# Fitting a helical minibinder to a bacterial galectin

The starting design is a 66-residue minibinder that lays its helices across the strands of its target, a galectin from Bacillales.

Starting design: LPSKFAFVPESTIRRLIELMRQAMNGSIDSFNEAWDMADRGVYGRLEPADKTEIMLHARKEVKKQQ

Target, possibly one domain of the full protein: MTVQIGSGFMGAEDILTSTENTEIVPPTDEKWINVKFSFYKFSFKNYQDCHIVVNGSRQFREAGQGFTSNEVDPKIYSFKIEEPGIQYIWSAAY

Predicted starting complex, target first:
Amino acid sequence: MTVQIGSGFMGAEDILTSTENTEIVPPTDEKWINVKFSFYKFSFKNYQDCHIVVNGSRQFREAGQGFTSNEVDPKIYSFKIEEPGIQYIWSAAY
Amino acid sequence: LPSKFAFVPESTIRRLIELMRQAMNGSIDSFNEAWDMADRGVYGRLEPADKTEIMLHARKEVKKQQ
């Protein structure tokens, strides 16, 4: 099931701490099982150096560098943090 | 509010908090306006990652008011 654009937003309600290969997208919350998300606004901030995998593309992020995309960029359907113990926050629209 | 946002006028911060309150009550238009204000530089010059940081601050302020 694909979520219609403009249905809502998601994000951290406080600073979070990663586990190994933390999946931010797709959300792992039980209510979102089998729901496909495509975020047209996405912002992420890491507080320590880490590697992220964004739509299958791995990249290194220095502490504070984060990752941001808007509606003019490819939508975000997959986002992971590889390392455990990374403090991070995120916000996104779908 | 982190010190990097100290130069942002108080009225601007109140506007952001109100937009986030509306967003948390179901208004995606309010969320997108708060987001677009960051892109227009309304909160000053921000690094790309700072957008989610100011948004989190606003969410926390809304929860304090409840």
């Amino acid at each position: 099931m694909t979520v219609q654009i403009g249905s809502g937003f998601m994000g951290a309600e406080d600073i979070l701490t990663s586990t190994e290969n933390t999946e931010i997208v797709p959300p792992t919350d039980e209510k979102w099982i089998n729901v496909k998300f495509s975020f047209y606004k996405f912002s992420f901030k890491n507080y320590q150096d880490c590697h992220i995998v964004v739509n299958g593309s791995r990249q290194f992020r220095e502490a504070g560098q984060g990752f941001t995309s808007n509606e003019v960029d490819p939508k975000i359907y997959s986002f992971k943090i590889e390392e455990p113990g990374i403090q991070y926050i995120w916000s996104a629209a779908y | 509010l982190p010190s990097k946002f100290a130069f942002v006028p108080e009225s601007t911060i109140r506007r952001l908090i109100e937009l986030m309150r509306q967003a948390m009550n179901g208004s995606i238009d309010s969320f997108n306006e708060a987001w677009d204000m960051a892109d227009r530089g309304v909160y000053g010059r921000l690094e790309p990652a700072d957008k989610t940081e100011i948004m989190l601050h606003a969410r926390k302020e809304v929860k304090k008011q409840q």

The binder's first two helices gather around target Phe9, and helix 2 continues past target Lys41 and Ser43. Helix 3 crosses target Lys45 and Ile89, then offers basic side chains to the target's acidic Glu13 and Asp14. Every structure and effect on binding here is computed, not measured.

Each step alters the incumbent, the best design so far.

## The acidic loop and central strands

What does Arg59Ile do in helix 3? Predicted binding is about level, and the incumbent stays. Arginine forms a salt bridge with target Glu13, whereas isoleucine only grazes that residue and its neighbour Ala12. The bridge seems dispensable, perhaps because binder Lys63 also pairs with Glu13.

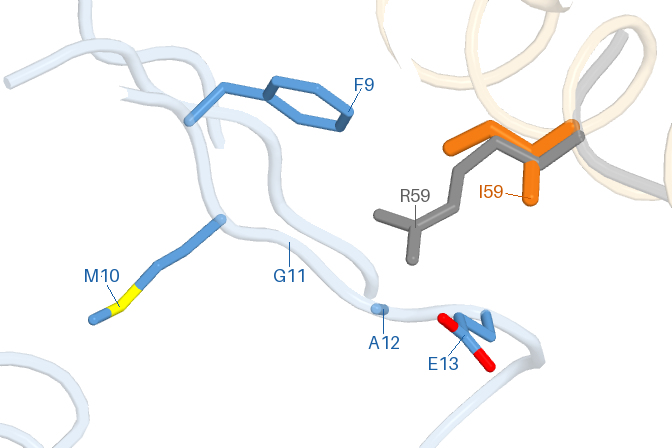
Arg59Ile beside target Ala12 and Glu13, with the old side chain gray, the new one orange and target residues blue. Throughout, dashed lines are the polar contacts of just the one model drawn; a bond that most other predictions lack is treated as absent in the text.

How does Trp35Leu fare in helix 2? It brings a large predicted loss. Tryptophan covers target Lys41, Phe42, Ser43 and Ser91 and hydrogen-bonds to Asn70, while leucine retains only Lys41. A short, branched side chain probably cannot cover these strands as a flat ring does.

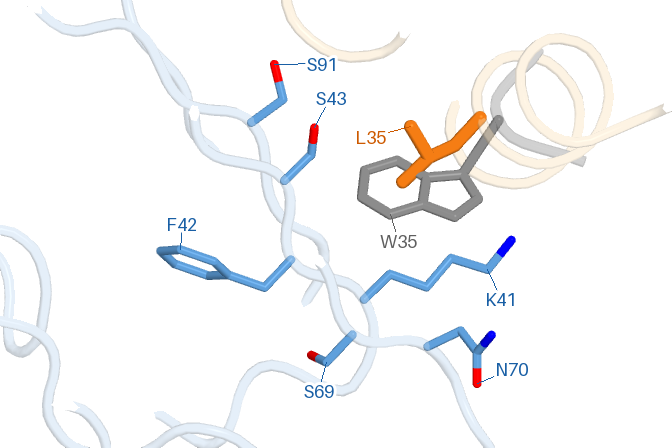
Trp35Leu with target Lys41, Phe42, Ser43, Asn70 and Ser91.

What follows from Ala49Asp, early in helix 3? The change is predicted to diminish binding. Aspartate keeps alanine's contact with target Lys45 and adds a salt bridge. Binder Asp50 and Glu53 already pair with that lysine, so a third acid may add more repulsion than attraction.

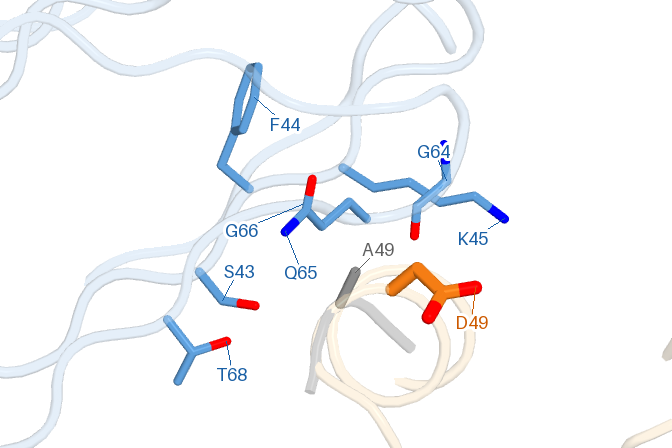
Ala49Asp near target Lys45, Gln65 and Gly66.

## Around target Phe9

How does Phe31Tyr/Lys51Arg compare with the incumbent? It underperforms in silico. Tyrosine preserves the ring's contacts with target Phe9, Ala92 and Ala93, adding hydrogen bonds to Ser91 and the backbones of Lys41 and Ala92. At binder position 51, a marginal contact gives way to none that persists, and binder Trp35 slips off target Ser43 and Ser91. Burying a hydroxyl may cost more than its bonds repay, but neither change is tested alone.

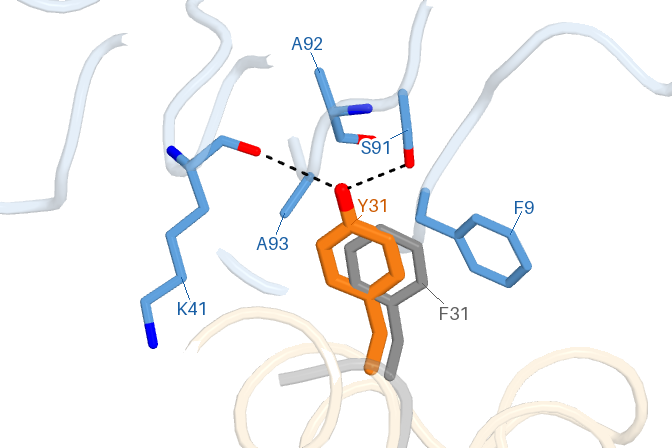
Phe31Tyr among target Phe9, Lys41, Ser91 and Ala92.

And Phe31Met? This design is expected to be a much weaker binder. Methionine still meets target Phe9 and Ala93 but trades Ala92 for Gly6 and Tyr40, while binder Ala23 and Ile28 lose target Phe9 and Gly8, respectively. The rigid phenyl ring plausibly organizes this whole hydrophobic cluster.

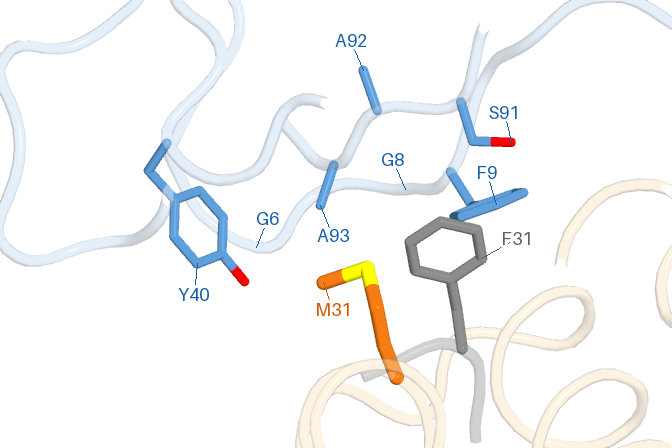
Phe31Met with target Gly6, Phe9, Tyr40 and Ala93.

What happens with Ala23Trp in helix 1? The result is a predicted loss. Alanine touches target Phe9, and tryptophan reaches Gly8 too. However, binder Ile28 loses that glycine, binder Phe31 leaves target Ala92, and binder Asp50 no longer bridges to target Lys45. The bulk appears to displace existing contacts.

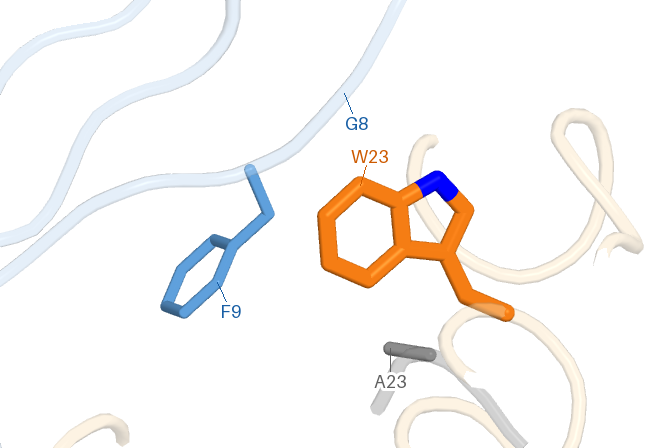
Ala23Trp beside target Gly8 and Phe9.

## Target Ser43 and the flanking loops

Where does Lys51Met in helix 3 lead? It gives a predicted gain and becomes the incumbent. Lysine only skims target Ser43, Thr68 and Asn70, whereas methionine settles against Ser43. Binder Met55 also comes to rest on target Ser91, although binder Trp35 and Met20 give up some contacts. An uncharged chain is probably easier to bury here, since no charge must be stripped of water.

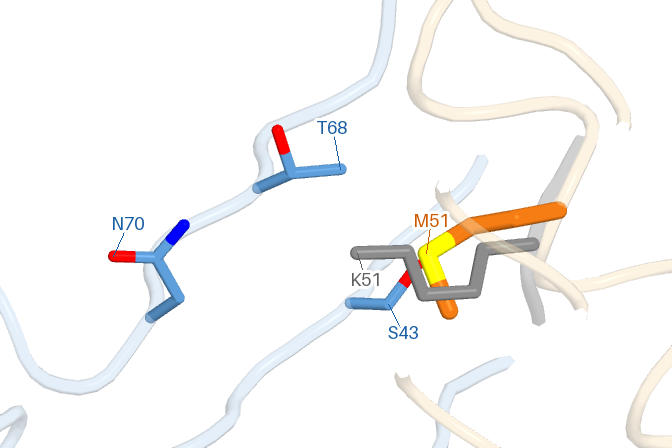
Lys51Met near target Ser43, Thr68 and Asn70.

What does the charge reversal Arg59Glu do? It makes little difference in silico and is not kept. The salt bridge with target Glu13 becomes a close approach of like charges. That even this is tolerated suggests an exposed position where water screens the charges.

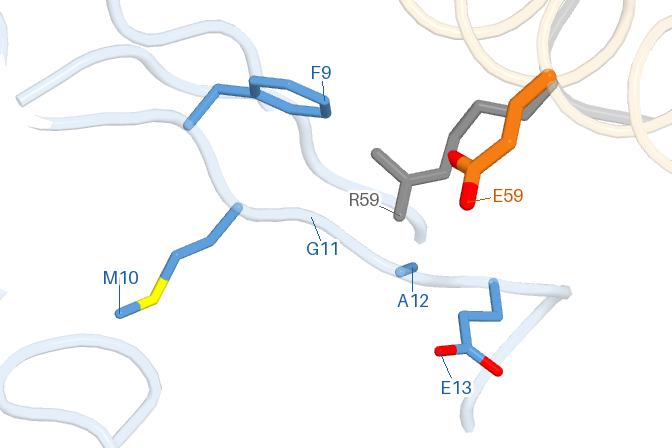
Arg59Glu beside target Gly11, Ala12 and Glu13.

How does Ala49Gly fare? A weaker binder is expected. In this incumbent, alanine rests against target Lys45 and Gly66, and glycine exchanges that packing for a backbone hydrogen bond to target Gln65. Considering aspartate too, the site seems to suit a small, neutral methyl group, which also stabilizes a helix.

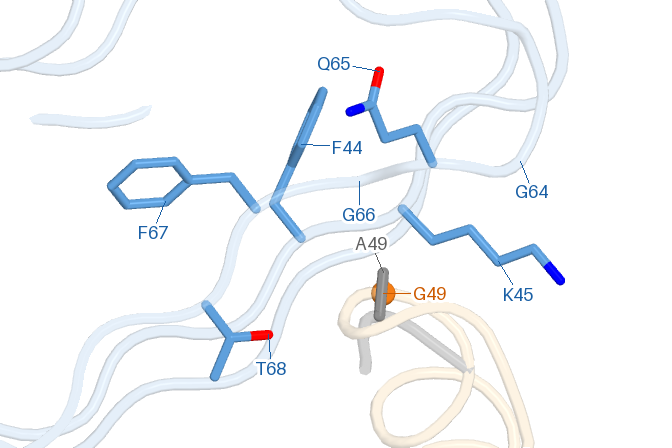
Ala49Gly with target Lys45, Gln65 and Gly66.

What comes of Asp39Gln in helix 2? It is predicted to boost binding and is carried forward. Aspartate has no lasting target contact, and glutamine just brushes target Asn70. Longer reach or the loss of a negative charge might help, but the contacts explain little.

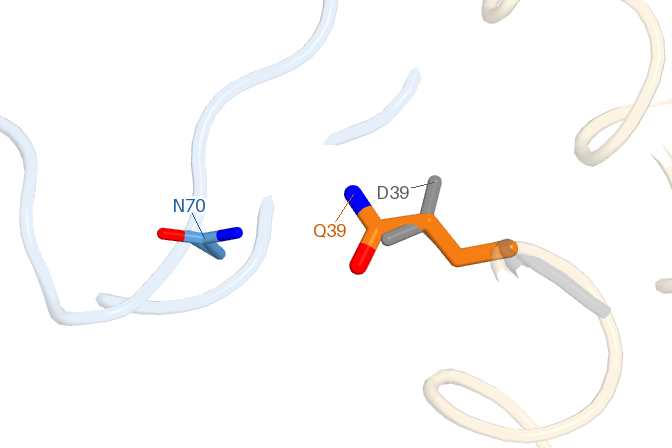
Asp39Gln near target Asn70.

## Over target Ser91 and toward Asn70

What is the effect of Met55Thr in helix 3? The predicted loss is large. Methionine lies against target Ser91, which threonine scarcely reaches, and binder Ile28 loses target Phe9. Threonine is shorter and branches near the backbone, so both packing and helix stability may suffer.

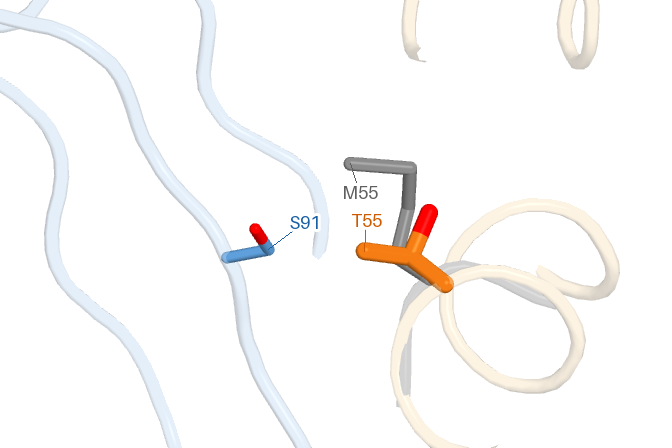
Met55Thr beside target Ser91.

And Met55Tyr? It underperforms the incumbent by a wide margin in silico. Despite its size, tyrosine hardly meets target Ser91, and binder Thr52 loses its packing against target Ser43. The two steps together suggest that this space needs a long, flexible, unbranched chain.

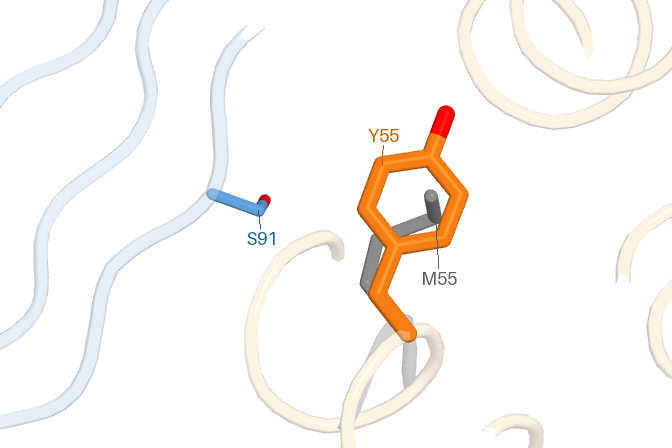
Met55Tyr beside target Ser91.

How does Glu10Lys/Trp35Phe compare? The pair outperforms the incumbent in silico and replaces it. Binder position 10, in helix 1, makes no stable target contact with either side chain. Phenylalanine keeps tryptophan's contacts with target Lys41, Phe42 and Ser43, giving up Asn70. Since leucine holds only Lys41, an aromatic face seems to matter, although the gain cannot be assigned to either change.

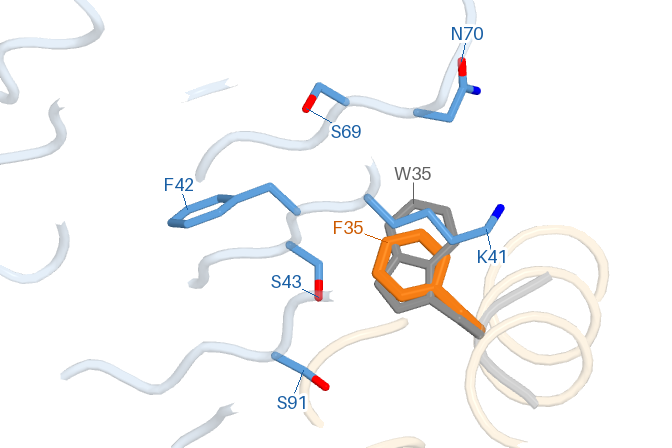
Trp35Phe with target Lys41, Phe42, Ser43 and Asn70.

What does Gln39Thr do? Binding is predicted to diminish. The light touch on target Asn70 disappears, and binder Met55 yields its contact with target Ser91 to binder Phe31. Threonine is neutral too, so glutamine's advantage probably involves length or helix preference as well as any effect of charge.

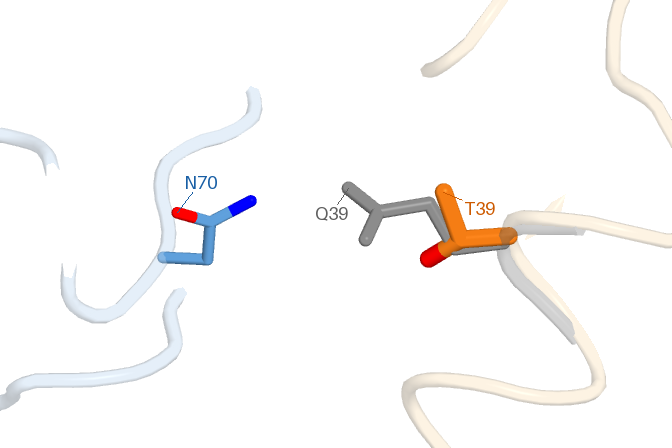
Gln39Thr near target Asn70.

## From the strands to the rims

What happens with Phe35Val/Arg59Gln? There is a large predicted loss. The incumbent's phenylalanine covers target Lys41 through Ser43 and its arginine pairs with target Glu13, but the variant cannot be placed reliably, so its contacts are unknown. Earlier steps make removal of the ring the likelier cause, without proving it.

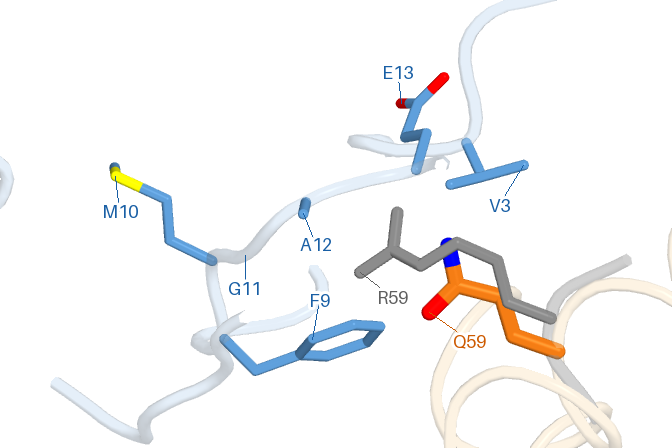
Arg59Gln with target Gly11, Ala12 and Glu13.

Where does Leu56Phe/Arg59Met lead? It is expected to make a far weaker binder. Phenylalanine keeps leucine's contacts with target Glu13, Asp14 and Ile89 and adds Ile15, while methionine touches Glu13 without a salt bridge. Binder Met51 and Met55 lose target Ser43 and Ser91, respectively. The larger ring may shift helix 3, though the two changes are not separated.

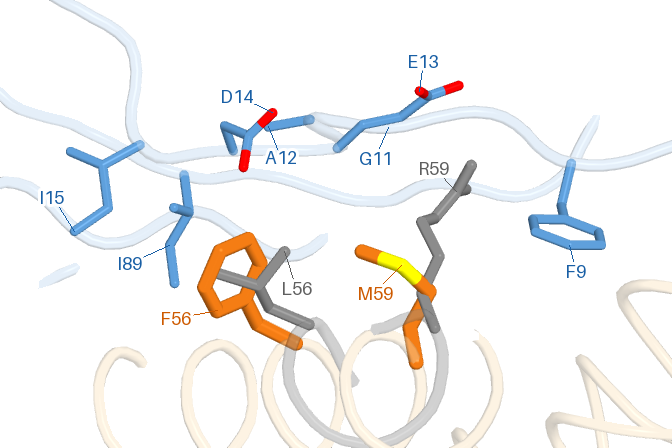
Leu56Phe/Arg59Met near target Glu13, Asp14, Ile15 and Ile89.

What about Asn32Tyr/Glu47His? The pair is predicted to diminish binding sharply. Like asparagine, tyrosine contacts target Tyr40 and Lys41, and it also reaches Ala93 and hydrogen-bonds to the Gly6 backbone. Binder loop position 47 merely grazes target Gly64 either way. Binder Ile28 exchanges target Phe9 for Ser7, hinting at a disturbed hydrophobic cluster, but the contacts do not settle which change is responsible.

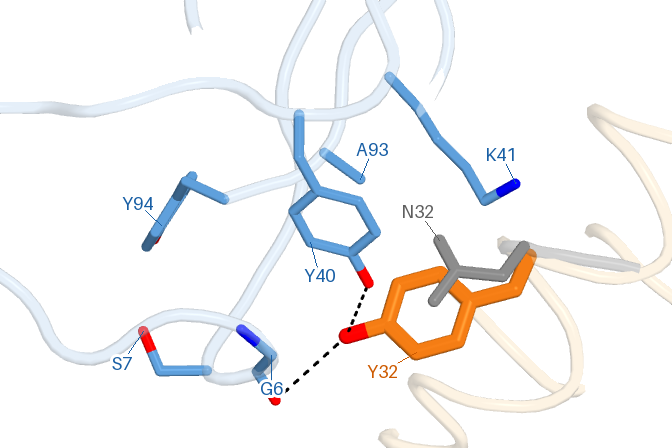
Asn32Tyr among target Gly6, Tyr40, Lys41 and Ala93.

## The whole interface

The best design carries Glu10Lys/Trp35Phe/Asp39Gln/Lys51Met. It is expected to be a much stronger binder than the start, and its interface is predicted with confidence.

Final design: LPSKFAFVPKSTIRRLIELMRQAMNGSIDSFNEAFDMAQRGVYGRLEPADMTEIMLHARKEVKKQQ

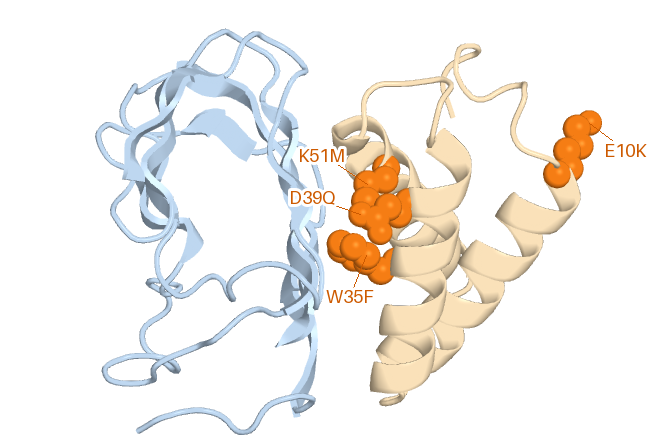
The final complex, with the target pale blue, the binder pale orange and the side chains that differ from the start as orange spheres.

Against this target, the predictions favor closely fitted nonpolar side chains over the strands. On the binder, that means phenylalanine at 31 against target Phe9, an aromatic ring at 35 across target Lys41 through Ser43, and methionines at 51 and 55 against target Ser43 and Ser91. They also favor alanine at binder positions 23 and 49, glutamine at 39 and, less certainly, keeping Asn32 and Leu56.

Salt bridges to target Lys41, Lys45, Glu13 and Asp14 surround this core. Most go untested, but binder position 59 tolerates even a reversed charge. The predictions argue against removing the core rings, shortening or stiffening binder Met55, crowding target Phe9, or placing another acid beside target Lys45, even when the new side chain gains contacts of its own.